# Tuning a minibinder against the methyltransferase RsmG

An aspartate at the end of an otherwise hydrophobic strand is the most distinctive residue of this site. It belongs to RsmG, a 16S rRNA guanine-N7 methyltransferase from Candidatus Pelagibacteraceae, and the sequence used may be just one domain of it. All structures and binding outcomes here were computed from models of the complex, and none was measured.

Target: MQKEEVLQILKKKIGFSYNSVDKLEIYHDFLIKSNKKYNLISKNTEKNIWHRHILDSAQLLLFINLKSKTVIVDLGTGAGFPGLVLAIYGDSIPFHVKLYEKSPVKRAFLREIIKKLTLKKC

Starting binder, 89 residues: RRARLRAIPSDDGYPYVVIGPGSPPFGKLDLRELLSRLRRRARRLSPEELAEAIAELFARAIEAAGLDPSDFYVIVQPDGRVFVYQKSQ

A model of the two together, with the target as the first chain:
């Protein structure tokens, strides 16, 4: 599935705002850059992050009714999947996402991208 | 992938666990105890406090069952229902 098709699904079917899609693009680009230095995601899926990671994470929103005061706990978010994608979706909605990760390298990546995106609910 | 997610319906608003294929309840994980503790705590906790309690309790229970907590995420609805999902592998 190509990037353009993924973006249409995210916007039209799942309901990502244009601002949230812009944040996903920043996240995608930073992940590729960071993956050159670290093994945040496998090389097999790096060429297809939009489908294999971002859309796969966002598909959860079709089955989850996110309400005000909903709390999401991602117990091992890795490179931010699914938790960071859900946080980007919900940045304008009053629900809460907690991201947990044991790896110091992955935590540093997560802290940097949360800062870059000005995510309030992580 | 979707075959790994199962919903355990709640008709009364109490917390339920949703566990995908290969879920960890076998002998070393007592989901009834954990759900009972979460129900009592969820009514008195802020969302942040609830997330911390969930992270601590579920991570320990999952590890005790010989499973990796990083394979799971948890959703708590405002009515107190709790859903545990296994991530796609």
């Amino acid at each position: 599935m190509q990037k353009e098709e993924v973006l249409q699904i995210l916007k039209k079917k799942i309901g990502f705002s244009y601002n949230s899609v812009d944040k996903l693009e920043i996240y995608h680009d930073f992940l590729i850059k960071s993956n050159k230095k670290y093994n945040l995601i496998s090389k097999n899926t790096e060429k297809n992050i939009w489908h294999r990671h971002i859309l796969d994470s966002a598909q959860l929103l079709l089955f989850i009714n996110l309400k005000s005061k909903t709390v999401i706990v991602d117990l091992g978010t890795g490179a931010g999947f699914p938790g960071l994608v859900l946080a980007i979706y919900g940045d304008s909605i009053p629900f809460h996402v907690k991201l947990y990760e044991k790896s110091p390298v992955k935590r540093a990546f997560l802290r940097e991208i949360i800062k870059k995106l000005t995510l309030k609910k992580c | 992938r979707r075959a790994r997610l199962r919903a355990i319906p709640s008709d009364d608003g109490y917390p339920y666990v949703v566990i995908g294929p290969g879920s960890p309840p076998f002998g070393k994980l007592d989901l009834r105890e954990l759900l009972s503790r979460l129900r009592r705590r969820a009514r008195r906790l802020s969302p942040e406090e609830l997330a911390e309690a969930i992270a601590e309790l579920f991570a320990r229970a999952i590890e005790a069952a010989g499973l990796d907590p990083s394979d799971f995420y948890v959703i708590v609805q405002p009515d107190g229902r709790v859903f545990v999902y296994q991530k796609s592998q």

In the starting model, the binder's second strand paired with the target strand leading to that aspartate, Asp74. Binder Phe72, Val74 and Val76 made backbone hydrogen bonds to target Leu75, Val73 and Val71, respectively. The binder's second helix lay alongside, and its Lys87 formed a salt bridge with target Asp74.

Each mutant was built on and compared with the best design so far, which I call the working design. Substitutions always refer to the binder.

## 1. Leu5Ala and Glu63Ser

Applied to the starting binder, Leu5Ala with Glu63Ser was predicted to favor binding. Neither position, one in a loop and one in the second helix, touched the target consistently before or after. Elsewhere, binder Phe83 picked up target Ile64, while binder Pro78 left target Thr70. Any benefit was presumably indirect, and this mutant became the working design.

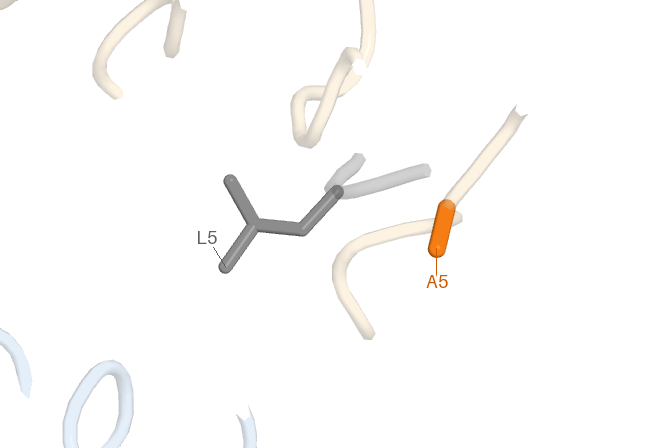
Leu5Ala, with the old binder overlaid on the new pose, the old side chain gray and the new one orange; target residues, blue in these close-ups, are too distant to appear. The close-ups each come from a single predicted structure, whose polar contacts are dashed; a bond that most other predictions lack is treated as absent in the text.

## 2. Ile19Tyr and Val76Ile

For Ile19Tyr with Val76Ile, the predicted binding outlook was negative. Position 19, in the first strand, had no lasting target contact as either residue, and Ile76 kept the backbone bond to target Val71. The contacts did not explain the decline, and both substitutions were dropped.

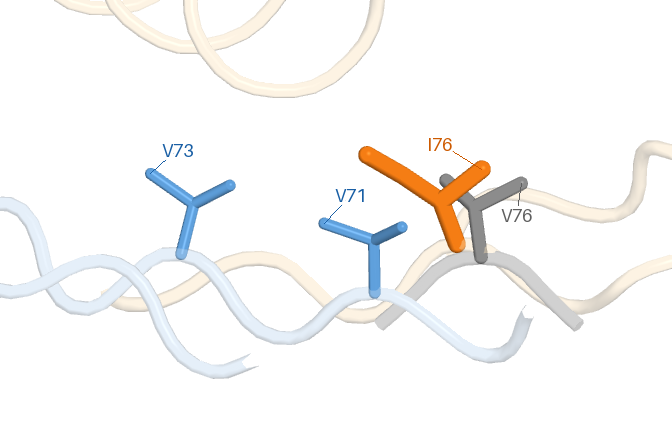
Val76Ile beside target Val71 and Val73.

## 3. Gln77Leu

Looking at Gln77Leu, the computed verdict was strongly unfavorable. Binder Gln77, in the pairing strand, had hydrogen-bonded to the backbone of target Asn65. Leucine has no polar side-chain atoms and simply rested against target Thr70.

A new salt bridge from binder Glu52 to target Lys98 did not compensate. I infer that the glutamine amide anchored this end of the strand to the target loop. Gln77 stayed.

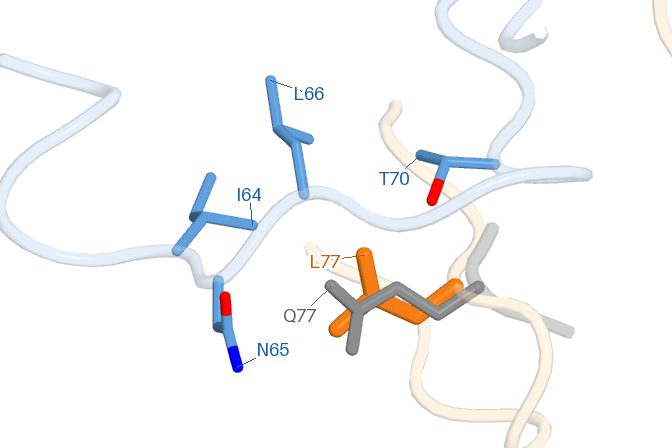
Gln77Leu among target Ile64, Asn65, Leu66 and Thr70.

## 4. Tyr73Val

Per the model, binding after Tyr73Val moved upward. The valine touched the same target residues as the tyrosine: Leu60, Asp74 and Pro82. The second helix adjusted, with binder Glu48 gaining a hydrogen bond to target His96 and binder Ala51 moving from target Lys98 to Val71.

Valine is beta-branched and suits strands, and its smaller size may have let the two proteins sit together more comfortably. It joined the working design.

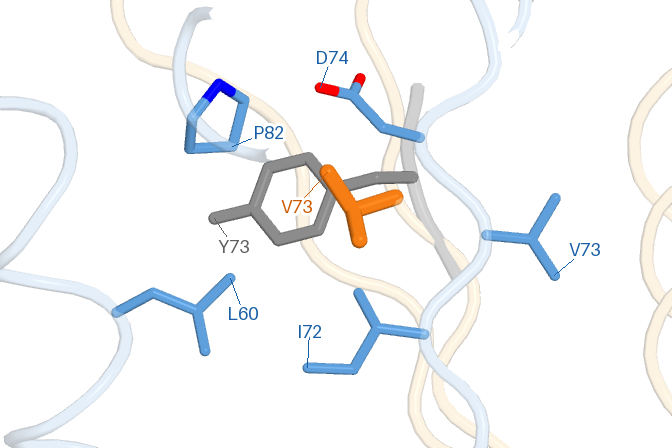
Tyr73Val with target Leu60, Asp74 and Pro82 nearby.

## 5. Pro15Ala, Val18Pro and Ser70Ala

Applied together, Pro15Ala, Val18Pro and Ser70Ala were binding-neutral in the model. Loop position 15 and strand position 18 stayed clear of the target, while loop position 70 only grazed target Leu75 and Gly76 as either residue. Proline usually disrupts strands, but no net cost showed here. The working design was unchanged.

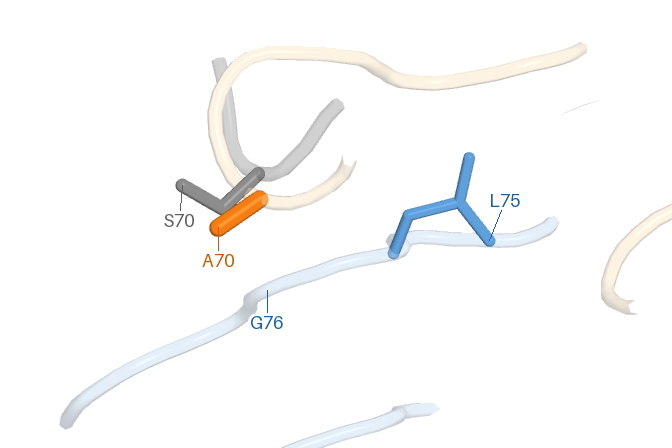
Ser70Ala next to target Leu75 and Gly76.

## 6. Ile19Arg

The predicted binding outlook for Ile19Arg was neutral. Binder Ile19 had by now settled against target Phe63 and Ile64. Arginine gave up those contacts, and the binder shifted on the target. That hydrophobic contact seemed dispensable, or else was offset by the new pose. The arginine was not adopted.

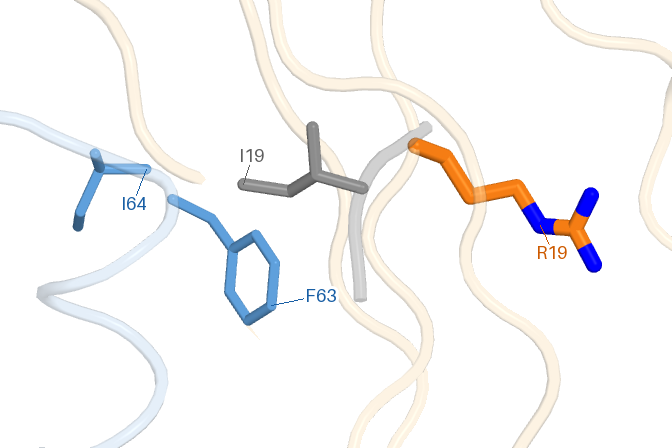
Ile19Arg near target Phe63 and Ile64.

## 7. Ile8Phe and Asp12Tyr

Looking at Ile8Phe with Asp12Tyr, the modeled verdict was neutral. Neither loop position engaged the target, even with an aromatic ring. Binder Arg4 gained a salt bridge to target Asp56, while binder Glu48 lost its bond to target His96. Neither substitution was kept.

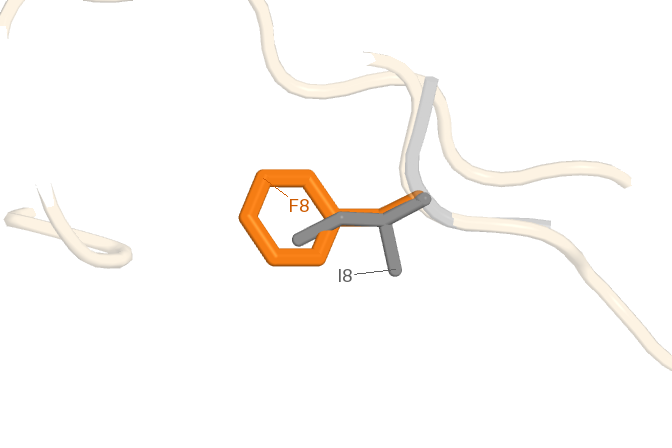
Ile8Phe, with no target residue close enough to draw.

## 8. Glu48Arg, Ser70Ala and Arg81Met

With Glu48Arg, Ser70Ala and Arg81Met, predicted binding rose above the working design. In the second helix, Arg48 kept the glutamate's hydrogen bond to target His96 but left target Lys98, which formed a salt bridge with binder Glu52. Ala70 still just brushed target Leu75 and Gly76. In the third strand, Arg81 had sat near the likewise positive target Lys67, whereas Met81 made no persistent contact.

Relief of that repulsion and the new salt bridge were both plausible contributors, but no substitution was tested alone. All three were carried forward.

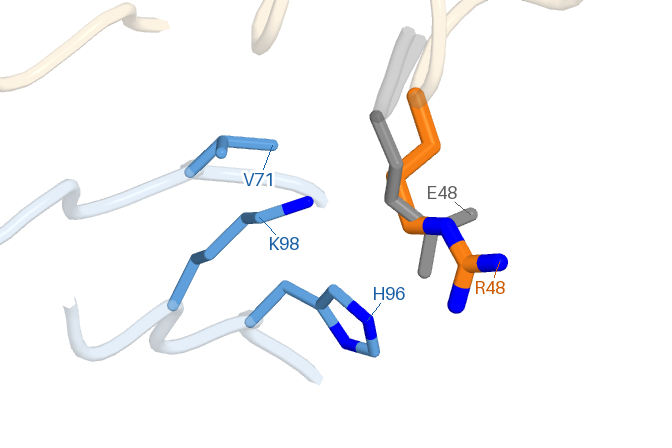
Glu48Arg with target Val71, His96 and Lys98.

## 9. Pro15Ala and Phe58Leu

Applied to the new working design, Pro15Ala with Phe58Leu was predicted to disfavor binding. Neither position contacted the target before or after. However, binder Glu52 lost its salt bridge to target Lys98 and binder Gln77 its bond to target Thr70, although binder Asp79 paired with target Lys67. Shrinking residue 58 might have unsettled the second helix, but that was not isolated. The pair was discarded.

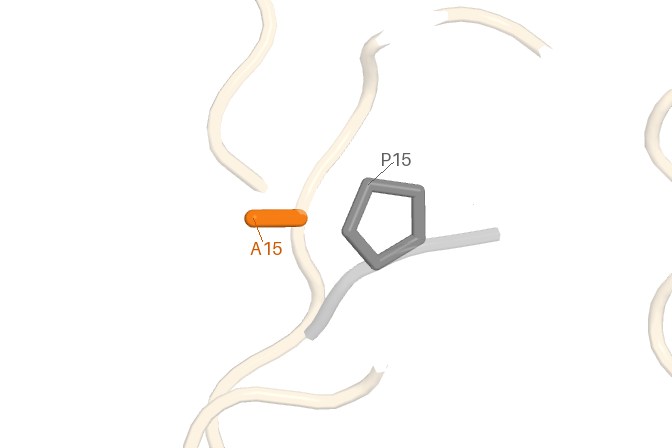
Pro15Ala, with no target residue in range.

## 10. Val76Met and Tyr85Asn

For Val76Met with Tyr85Asn, the computed outlook was neutral. Met76 preserved the backbone bond to target Val71, which needs no particular side chain. In the third strand, Asn85 gave up the tyrosine's contact with target Leu60, and binder Arg48 also left target His96. Neither contact appeared essential, but the working design stayed as it was.

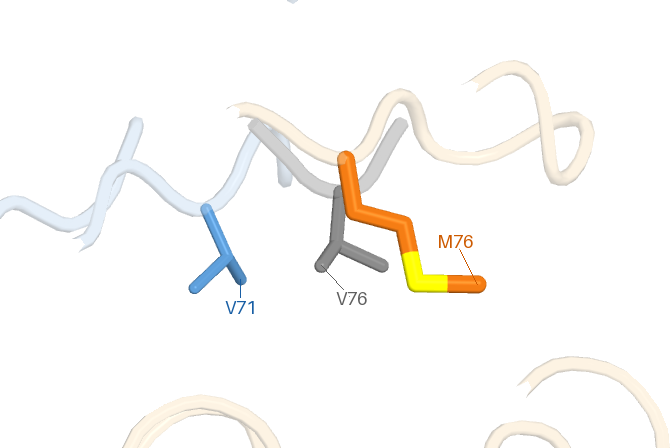
Val76Met beside target Val71.

## 11. Ala70Ser and Val74Phe

Looking at Ala70Ser with Val74Phe, the predicted verdict was unfavorable. The restored serine skimmed target Leu75 and Gly76 as alanine had. Phe74 kept the backbone bond to target Val73 and added contacts with Val73 and Leu75 of the target.

Meanwhile, binder Ala59 and Pro69 both lost target Leu75. The ring may have crowded them out, though the serine could have contributed. Neither substitution was retained.

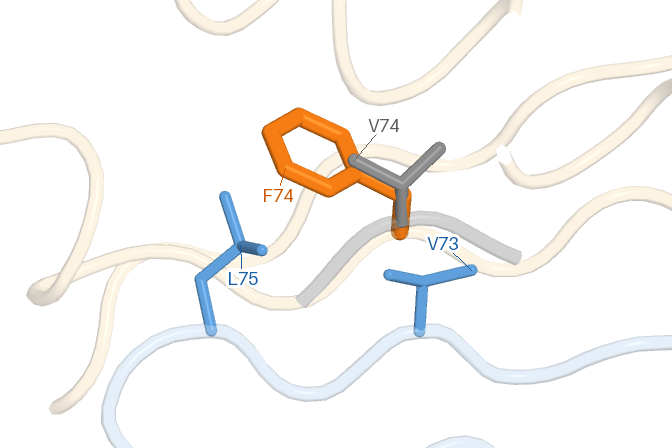
Val74Phe against target Val73 and Leu75.

## 12. Ile8Phe

Per the model, Ile8Phe alone moved binding neither up nor down. Both side chains stayed away from the target, consistent with mutant 7, and Ile8 remained.

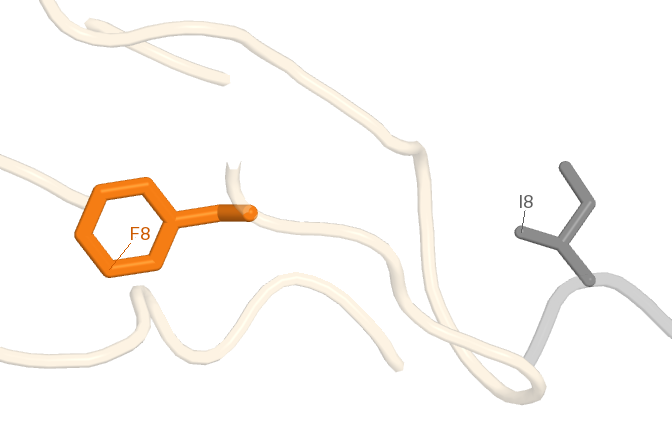
Ile8Phe, with the old binder overlaid on the new pose and no target residue near enough to show.

## 13. Asp12Tyr

Applied alone, Asp12Tyr was predicted to be binding-neutral. Neither residue reached the target, so the two halves of mutant 7 did not seem to hide opposing effects. Asp12 remained.

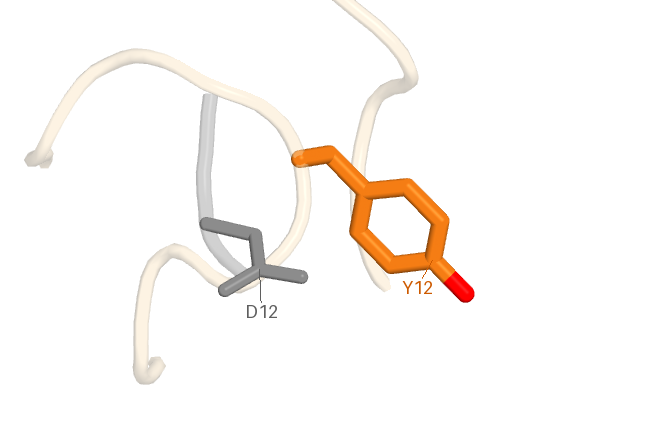
Asp12Tyr, with the old binder overlaid on the new pose and no target residue within drawing distance.

## 14. Ser88Val

The modeled binding outlook for Ser88Val was negative. Binder Ser88, in the C-terminal loop, had hydrogen-bonded to target Asp56. Valine made no stable contact, and the pose shifted, separating binder Ile19 from target Phe63 and binder Ala59 from target Leu75. A hydroxyl suits a neighboring carboxylate, and this one probably helped hold the binder in position. Ser88 was retained.

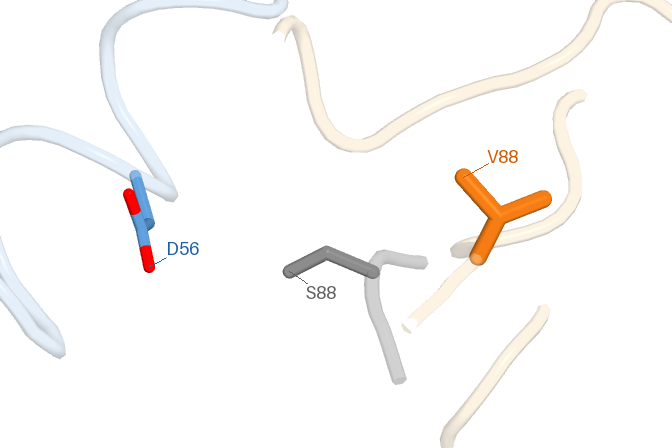
Ser88Val near target Asp56.

## 15. Phe72Met and Val74Met

Looking at Phe72Met with Val74Met, the computed verdict was sharply unfavorable. Both backbone bonds, to target Leu75 and Val73, survived. Binder Ile75 lost target Leu60, but that also happened in the neutral mutants 12 and 13, so the contacts did not explain the drop. Two flexible methionines may have supported the pairing strand less well than phenylalanine and valine. The pair was set aside.

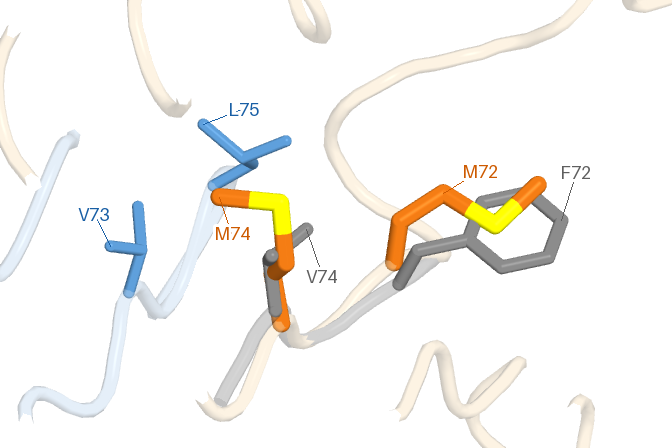
Phe72Met and Val74Met alongside target Val73 and Leu75.

## 16. Asp12Tyr, Pro15Ala and Ile75Val

After Asp12Tyr, Pro15Ala and Ile75Val, predicted binding moved downward. The two loop positions remained out of contact. Binder Ile75 had reached target Leu60, Ile64 and Ile72, while the shorter valine missed Leu60. The salt bridge from binder Glu52 to target Lys98 also disappeared, and one from binder Asp79 to target Lys67 formed.

Poorer filling of the hydrophobic patch was a plausible cause. However, Pro15Ala and the same salt-bridge exchange also featured in mutant 9, so valine could not be singled out. None was kept.

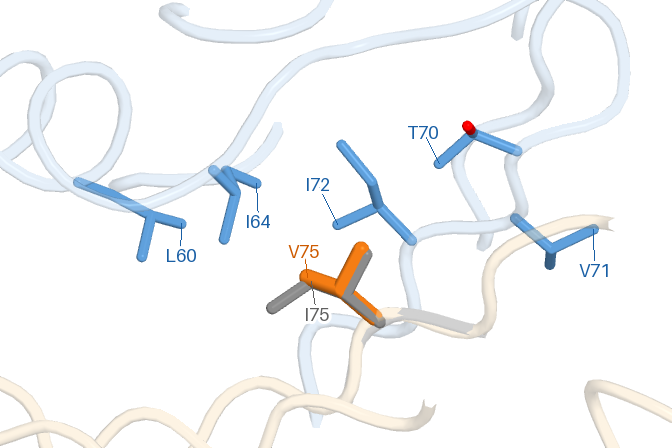
Ile75Val among target Leu60, Ile64, Thr70, Val71 and Ile72.

## The final design and what the target wants

Mutant 8 was the best overall, carrying Leu5Ala, Glu48Arg, Glu63Ser, Ser70Ala, Tyr73Val and Arg81Met. Its predicted binding was far better than that of the starting binder, and its interface was modeled with confidence.

Final binder: RRARARAIPSDDGYPYVVIGPGSPPFGKLDLRELLSRLRRRARRLSPRELAEAIAELFARAISAAGLDPADFVVIVQPDGMVFVYQKSQ

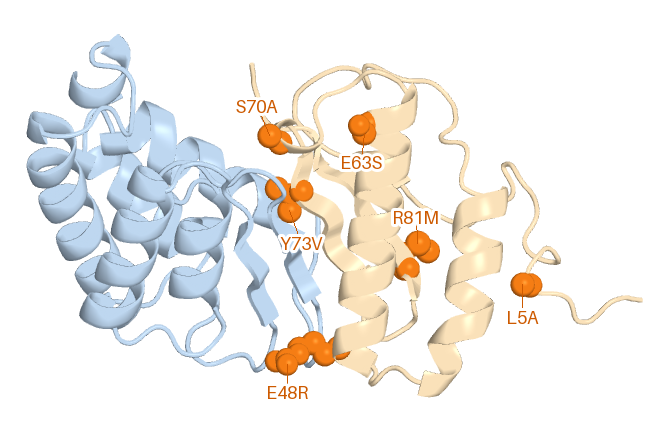
The final complex, with the target pale blue, the binder pale orange and the side chains changed from the start as orange spheres.

The predictions favored a binder strand paired along target Val71 to Leu75, with a compact valine at binder position 73 beside target Asp74 and Pro82. Phe72, Val74 and Ile75 of the binder looked worth keeping, the last for the patch of target Leu60, Ile64 and Ile72, although all were changed only in combination.

Around that strand, the models favored polar anchors: binder Gln77 for the target Asn65 backbone and binder Ser88 for target Asp56. The best design also paired binder Glu52 with target Lys98 and binder Lys87 with target Asp74, though neither binder residue was varied.

The clearest thing to avoid was a hydrophobic side chain at binder position 77 or 88. More tentatively, the predictions argued against longer or bulkier residues at binder position 74 and a positive charge near target Lys67. Aromatic rings at binder positions 8 and 12 offered no predicted gain.